The starting design was a 72-residue helical minibinder set against adenosine 5'-phosphosulfate reductase from Neisseria meningitidis serogroup B.

Target sequence: METTLFKPALWQIPHIGSGGETALAEKTETLKQRLHRIVGSHRDARFASSLAAEDMVITDLIAGENLNIGIFTLDTGLLHTETLNLLDRLGRAYPHLRIKRFRPVREDADRYVESKGRFAFYDSVEARRECCRIRKTEPLNRAIAGADAWLTGQRREQSATRTELPFAEYDAGRGIGKYNPIFDWSEHDVWAYILANNVPYNDLYRQGFPSIGCDPCTRPVKAGEDIRAGRWWWEGRNSKECGLHK

Starting binder: SLEREIDRVLRRAERIEDAEEYFRYLDRFFAEMFERAQRGELSPSEVKEIRDLYRFRENRAWRRGFFREEDR

In silico complex, binder last:
Amino acid sequence: METTLFKPALWQIPHIGSGGETALAEKTETLKQRLHRIVGSHRDARFASSLAAEDMVITDLIAGENLNIGIFTLDTGLLHTETLNLLDRLGRAYPHLRIKRFRPVREDADRYVESKGRFAFYDSVEARRECCRIRKTEPLNRAIAGADAWLTGQRREQSATRTELPFAEYDAGRGIGKYNPIFDWSEHDVWAYILANNVPYNDLYRQGFPSIGCDPCTRPVKAGEDIRAGRWWWEGRNSKECGLHK
Amino acid sequence: SLEREIDRVLRRAERIEDAEEYFRYLDRFFAEMFERAQRGELSPSEVKEIRDLYRFRENRAWRRGFFREEDR
Repeated sequence: METTLFKPALWQIPHIGSGGETALAEKTETLKQRLHRIVGSHRDARFASSLAAEDMVITDLIAGENLNIGIFTLDTGLLHTETLNLLDRLGRAYPHLRIKRFRPVREDADRYVESKGRFAFYDSVEARRECCRIRKTEPLNRAIAGADAWLTGQRREQSATRTELPFAEYDAGRGIGKYNPIFDWSEHDVWAYILANNVPYNDLYRQGFPSIGCDPCTRPVKAGEDIRAGRWWWEGRNSKECGLHK
Repeated sequence: SLEREIDRVLRRAERIEDAEEYFRYLDRFFAEMFERAQRGELSPSEVKEIRDLYRFRENRAWRRGFFREEDR
């Protein structure tokens, strides 16, 4: 225990000045049109929300436009208290919106901990991926079973590997359409919308978290770092994924 | 139980704003736990839990926003 630690300046919600309202309104109208196109093209489209800031933009629009898009979240059993609190607040902020919660099969989650240990996801990429399979991938498959499309909140700006992210793609592994309706929004656009429209958001964003997953796999990020630097930070760059978007 | 004791210690540590004080507080806890293990006062599963918590103590500090000086 000889490591000296300090508390650096952390990432912060970007400052939103005045003067961008017209550009935001145009992007918002385009996003609304994309969501209406999805509803018009599919009988049963479902939105996978991790309750991230961009997911809250999409959620606010689904509610405000009264769109027939089912919203669900994966309650992994390892989420931050702040994330669970946000989910409760959504019930009050959007009383006519039904957000379904999908949880891991309890027996599988318990067996993982009993056989591998409570912190096995720190020990190897394989153990971490198995944790993600049990707590995320399997519940996701149940959540979109029977749907003919699903939506994500993924954006191009989130990482260098997403610069080619399209609006629409084919999810070959699941045999249905996949949409990224907010793909071309910047971080500034997301926060401009949230603050202008008083959209609920995770309190962790005020604590230096620009990207939020499960509690043990997420940390705050230093000012100026890549916004995903706090996700699976102990793993090599090529292994940082949970399998949800394959 | 040890599980409750661990939870209490970790919750108290979360109130510590100074990084050096945070690390010293947890160092004292782990030192005590290793002495109890050496005296045979902990079960094999309790020893494993303490070793795992100690092994990943920096992960917990980083989740709190405490970072290594060499990463400055």

All structures and binding outcomes here were computed, with no experiment behind them. Residues belong to the binder unless marked as the target's.

The binder's helix 3 ran across target F119, Y122 and W233, with salt bridges to target R118, D123 and D215. Helix 2 and the tail held the target's N-terminal loop, the tail pairing backbone to backbone with target T4 and F6.

## Variant 1

The mutations were E to L at position 20, F to H at 23, R to L at 55 and F to Y at 67. In silico, affinity improved over the start, and all four were kept.

The binder shifted. On helix 2, L20 settled against target T3 and L5, while H23 met target T3. L55 exchanged a salt bridge to target D123 for target Y122, W233 and W234, an aromatic surface suited to leucine. Y67 preserved the tail's backbone pairing. No mutation could be credited alone.

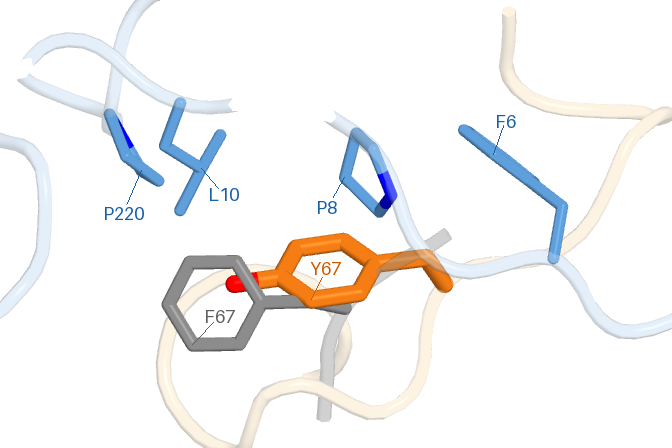
F to Y at position 67 near target F6 and P8, with the old side chain gray, the new orange and target residues blue. These views use one predicted model apiece and draw its polar contacts as dashes; a bond that most other predictions lack is treated as absent in the text.

## Variant 2

D to E at position 7 came with R to M at 72. According to the structural model, binding decreased. E7 still paired with target R118, and M72 removed a like charge beside target K222, so local contacts did not explain the decline.

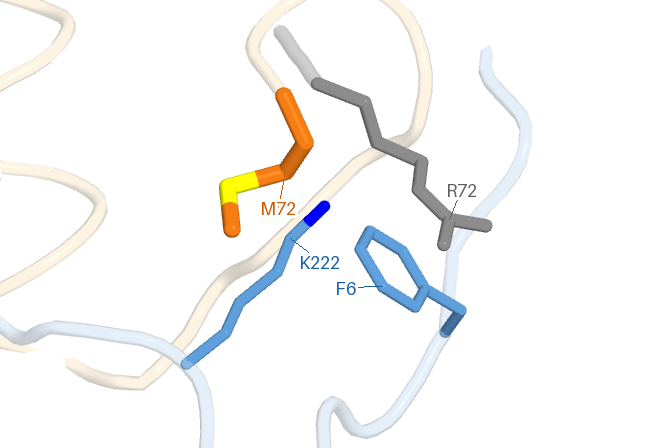
R to M at position 72, beside target F6 and K222.

## Variant 3

Helix 3 received F to Y at position 56 and R to Y at 63. Predicted affinity probably rose, and both were carried forward.

R63 had formed a salt bridge with target E82. Y63 hydrogen-bonded to that residue and also lay against target H80 and L204, while Y56 kept target F119 but lost target Y122. The added packing suggested position 63 as the contributor, without isolating it.

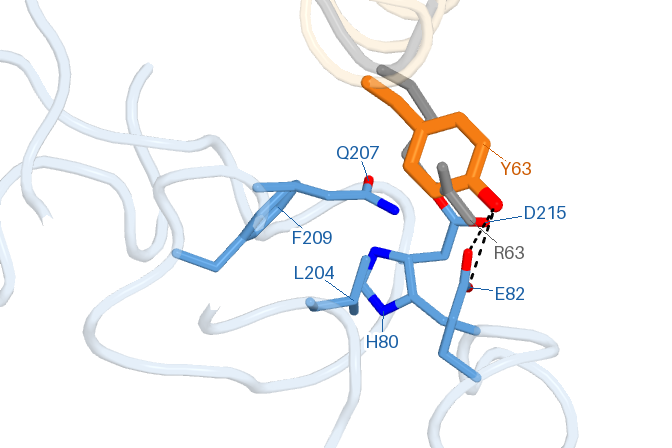
R to Y at position 63, among target H80, E82 and L204.

## Variant 4

With H to N at position 23, computed affinity declined sharply relative to the best design so far. Histidine had rested on target T3, whereas the smaller asparagine only grazed target L5. N59 also lost target W233, suggesting that the ring helped seat the whole binder.

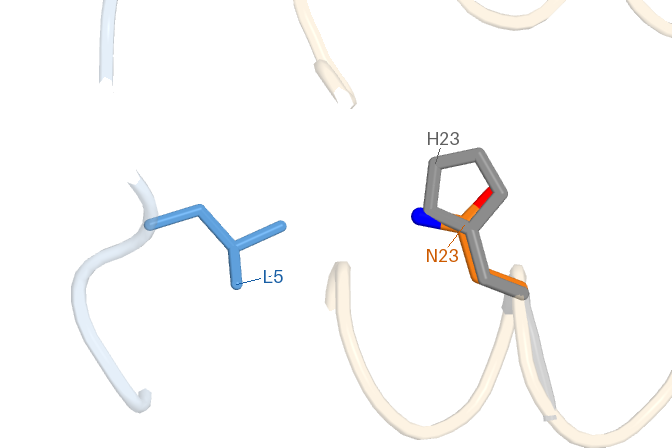
H to N at position 23, near target L5.

## Variant 5

S to A at position 45 and E to D at 70 decreased binding in the model. Neither site, in helix 3 or the tail, held the target steadily before or after, leaving no direct explanation.

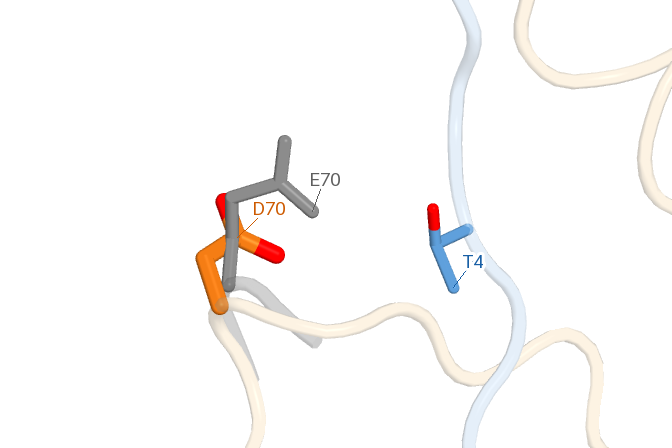
E to D at position 70, near target T4.

## Variant 6

This variant combined I to W at position 6, K to D at 48, D to F at 52 and R to V at 68. Predicted affinity probably sank far below the best design so far, and the binder could not be placed reliably. K48 had paired with target D123, so an acid there may have been repelled, although the other mutations could share the blame.

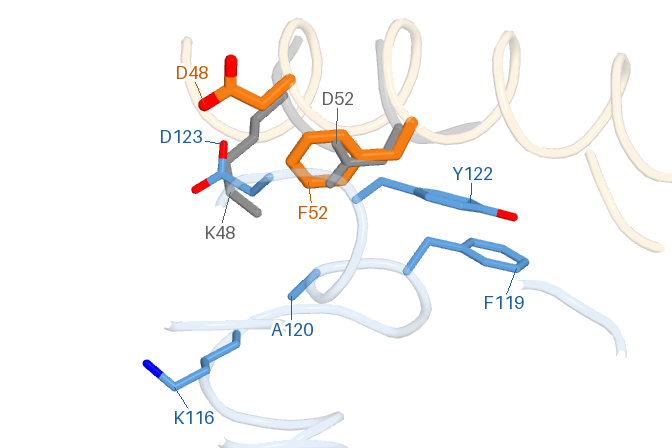
D to F at position 52 and K to D at 48, near target F119, Y122 and D123.

## Variant 7

After D to W at position 27, affinity fell steeply in silico. The aspartate on helix 2 had only brushed target M1 and T3. Tryptophan lay against target M1, but N59 lost target W233 and D52 lost target F119. Accommodating the large ring may have disturbed helix 3.

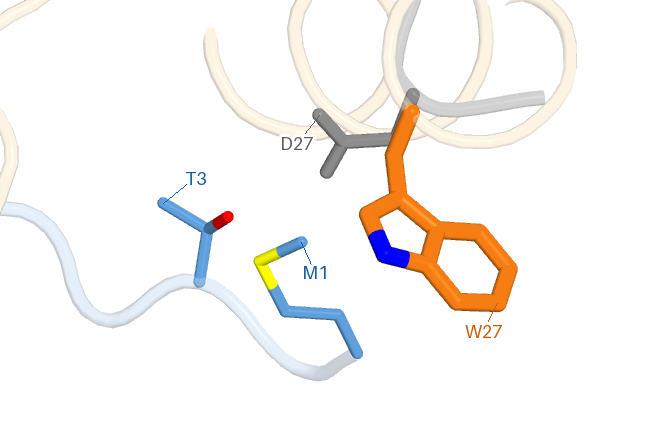
D to W at position 27, beside target M1 and T3.

## Variant 8

Helix 3 took D to L at position 52, E to M at 58, N to D at 59 and Y to K at 63. According to the model, binding decreased greatly.

L52 lay against target F119, Y122 and D123, and M58 made no lasting contact. D59 brought a negative charge beside target D215, while K63 paired with that aspartate and abandoned target H80, E82 and L204. These last two mutations were plausible causes.

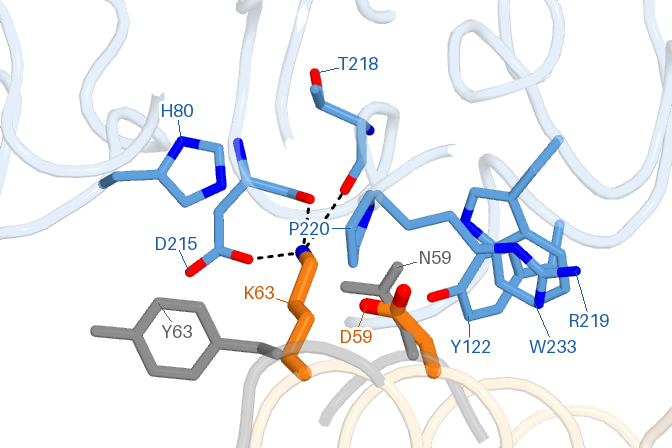
Y to K at position 63 and N to D at 59, near target D215, R219 and W233.

## Variant 9

With Y to Q at position 63 alone, expected affinity probably dropped far below the best design so far. Glutamine hydrogen-bonded to target D215 and T218 but left target H80, E82 and L204. New polar bonds apparently could not replace the ring's fit.

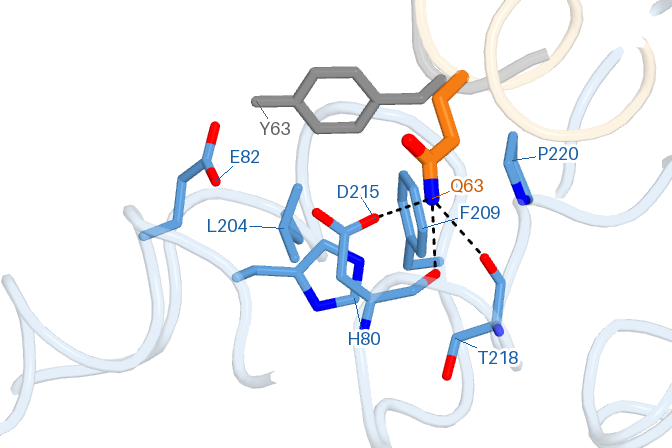
Y to Q at position 63, with target H80, E82, D215 and T218.

## Variant 10

D to K at position 52 left computed affinity on par with the best design so far. Lysine retained target F119 and Y122 and removed the like charge beside target D123. K48, however, lost contacts with target K116 and D123, perhaps cancelling any gain. The mutation was not kept.

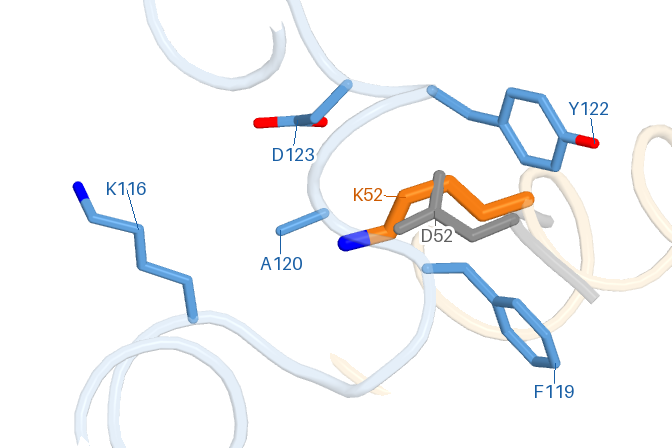
D to K at position 52, beside target F119, Y122 and D123.

## Variant 11

L to Q at position 20 left modelled binding essentially unaffected and was not retained. Glutamine still touched target L5, reached target E2 and hydrogen-bonded to the backbone of target T3. The site seemed to accept either a hydrophobic or a neutral polar side chain.

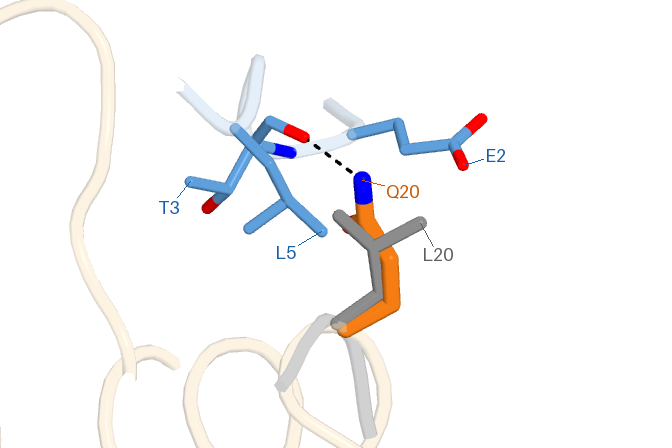
L to Q at position 20, with target E2, T3 and L5.

## Variant 12

R to Q at position 60 accompanied W to H at 62. Predicted affinity probably fell a long way, and no dependable pose emerged. R60 had formed a salt bridge with target D215, and W62 had covered target R219 and P220. Losing either the charge or the broad ring could have mattered.

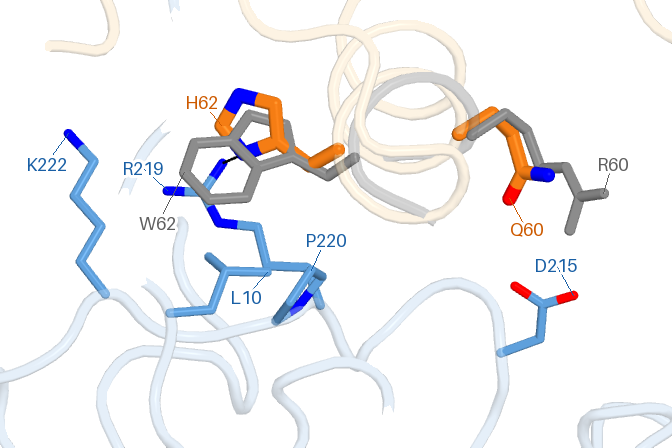
W to H at position 62 and R to Q at 60, near target D215, R219 and P220.

## Variant 13

With E to Y at position 58 and N to L at 59, affinity declined severely in silico, and the binder's placement was uncertain. E58 had been peripheral, but N59 had hydrogen-bonded to target W233 and the backbone of target D215. Leucine's side chain can make neither bond, a likely reason for the loss.

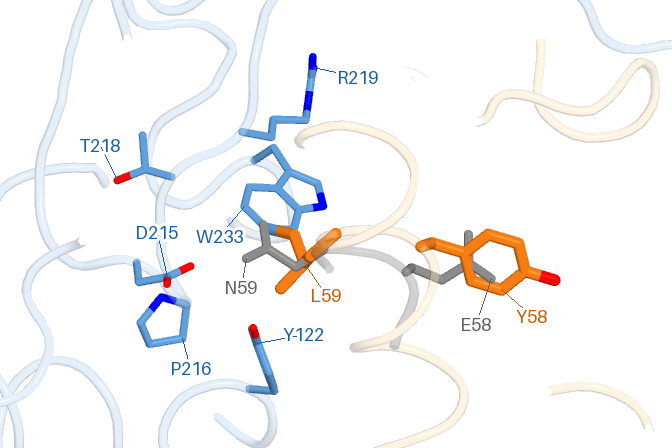
N to L at position 59 and E to Y at 58, near target D215, R219 and W233.

## Variant 14

L to E at position 20 and Y to R at 63 restored two starting residues. According to the structural model, binding decreased greatly. E20 let go of target T3 and L5. R63 formed salt bridges with target E82 and D215 but lacked tyrosine's packing, and these charge pairs apparently could not offset the combined losses.

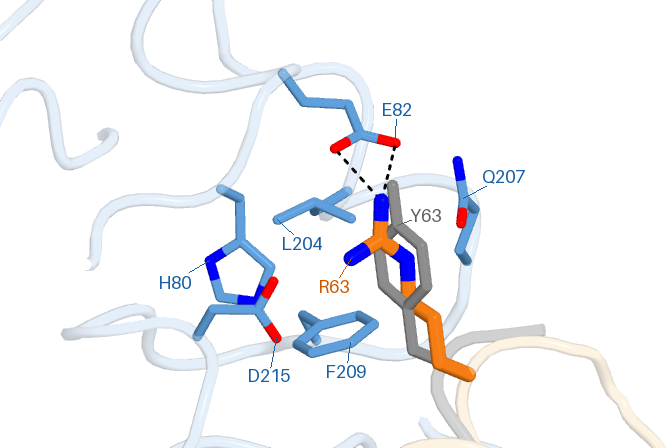
Y to R at position 63, among target H80, E82, L204 and D215.

## Variant 15

After R to L at position 68, predicted affinity probably sank below the best design so far. Both side chains reached target T3 from the tail. H23 lost its own contact with that threonine, a possible indirect cause.

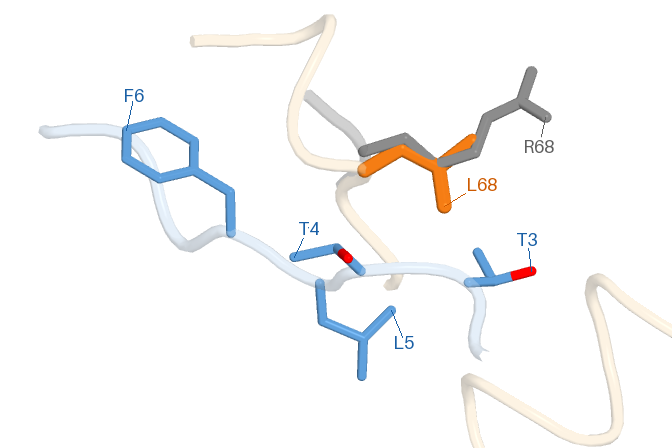
R to L at position 68, beside target T3 and L5.

## Variant 16

L to P at position 55 sharply lowered computed affinity and gave no trustworthy pose. Leucine had rested on target Y122 and W233. Proline lacks the backbone hydrogen needed within a helix, so it probably distorted helix 3 besides removing that packing.

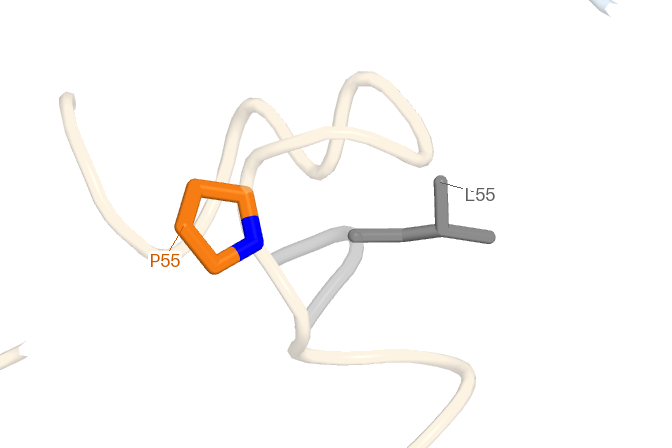
L to P at position 55, with no target residue near enough to draw.

## Variant 17

L to D at position 10 came with N to H at 59. Modelled binding decreased greatly, without a reliable placement. Histidine may have fitted poorly where asparagine bonded to target D215 and W233. L10 had scarcely reached target R118, but a charge there could have unsettled helix 1.

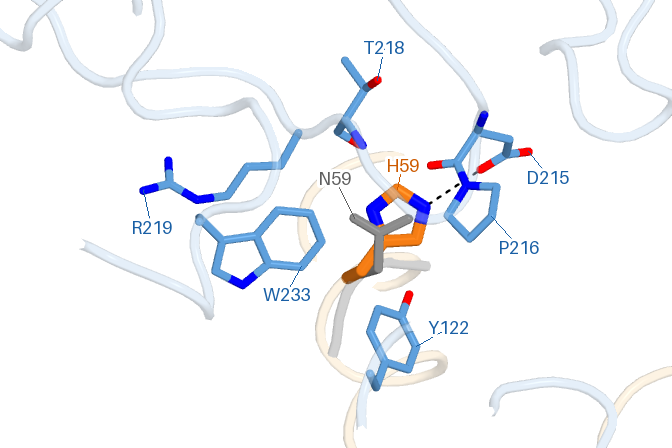
N to H at position 59, near target D215, P216 and W233.

## Variant 18

With D to L at position 52 alone, predicted affinity probably rose above the best design so far, and the mutation was kept.

Leucine lay against target F119, Y122 and D123 without aspartate's like charge. Lysine had also removed that charge with no net gain, so a hydrophobic match to the aromatic rings was the likelier benefit. In variant 8, the accompanying mutations had evidently masked it.

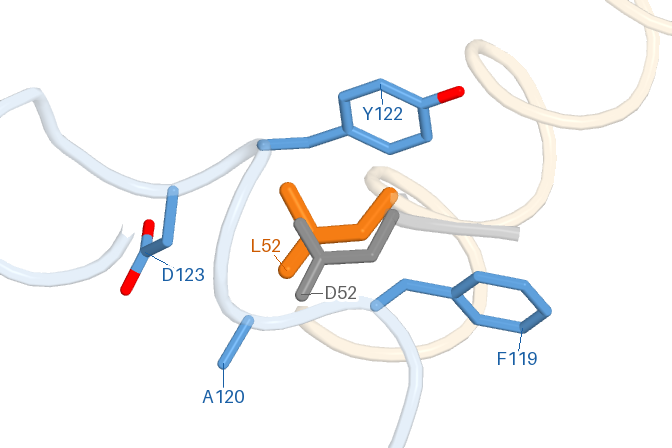
D to L at position 52, beside target F119, Y122 and D123.

## Variant 19

R to E at position 11 and E to D at 70 left affinity about level in silico, and neither was kept. Position 11 on helix 1 had no steady target contact either way, and the tail's E70 had only skimmed target E2, T3 and T4.

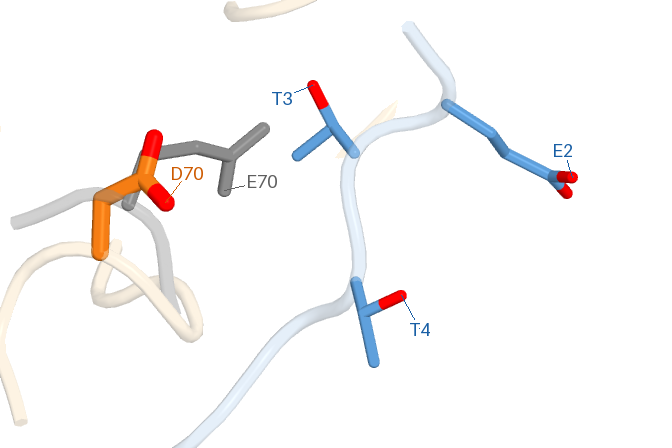
E to D at position 70, near target E2, T3 and T4.

## What this target wants

Variant 18 was the overall best, with a confidently modelled interface and far better predicted binding than the start. It carried the new residues L20, H23, L52, L55, Y56, Y63 and Y67.

Final binder: SLEREIDRVLRRAERIEDALEYHRYLDRFFAEMFERAQRGELSPSEVKEIRLLYLYRENRAWYRGFYREEDR

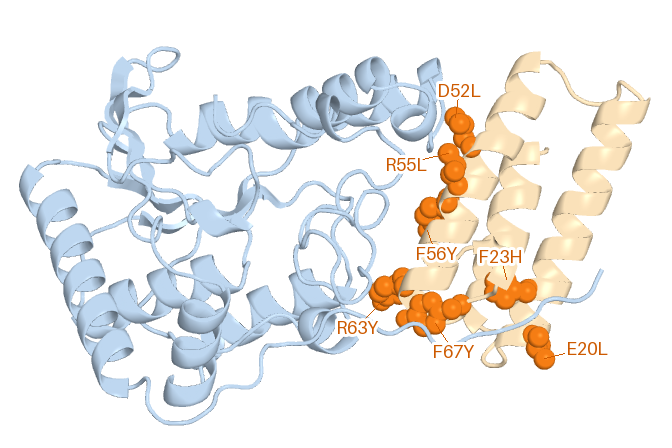
The final complex, with the target pale blue, the binder pale orange and mutated side chains as orange spheres.

The predictions favored an unbroken helix 3 with leucines at 52 and 55 against target F119, Y122 and W233. They favored tyrosine at 63, combining ring packing with a hydrogen bond to target E82. A hydrogen-bonding asparagine at 59, positive charges at 48 and 60 and tryptophan at 62 also appeared worth preserving, although these were changed only in combinations.

Along the target's N-terminal loop, the predictions favored leucine or glutamine at 20, histidine at 23 and arginine at 68, with the tail's backbone pairing intact. They disfavored tryptophan at 27, proline at 55, flexible polar replacements for Y63 and, more tentatively, acids facing target D123 or D215.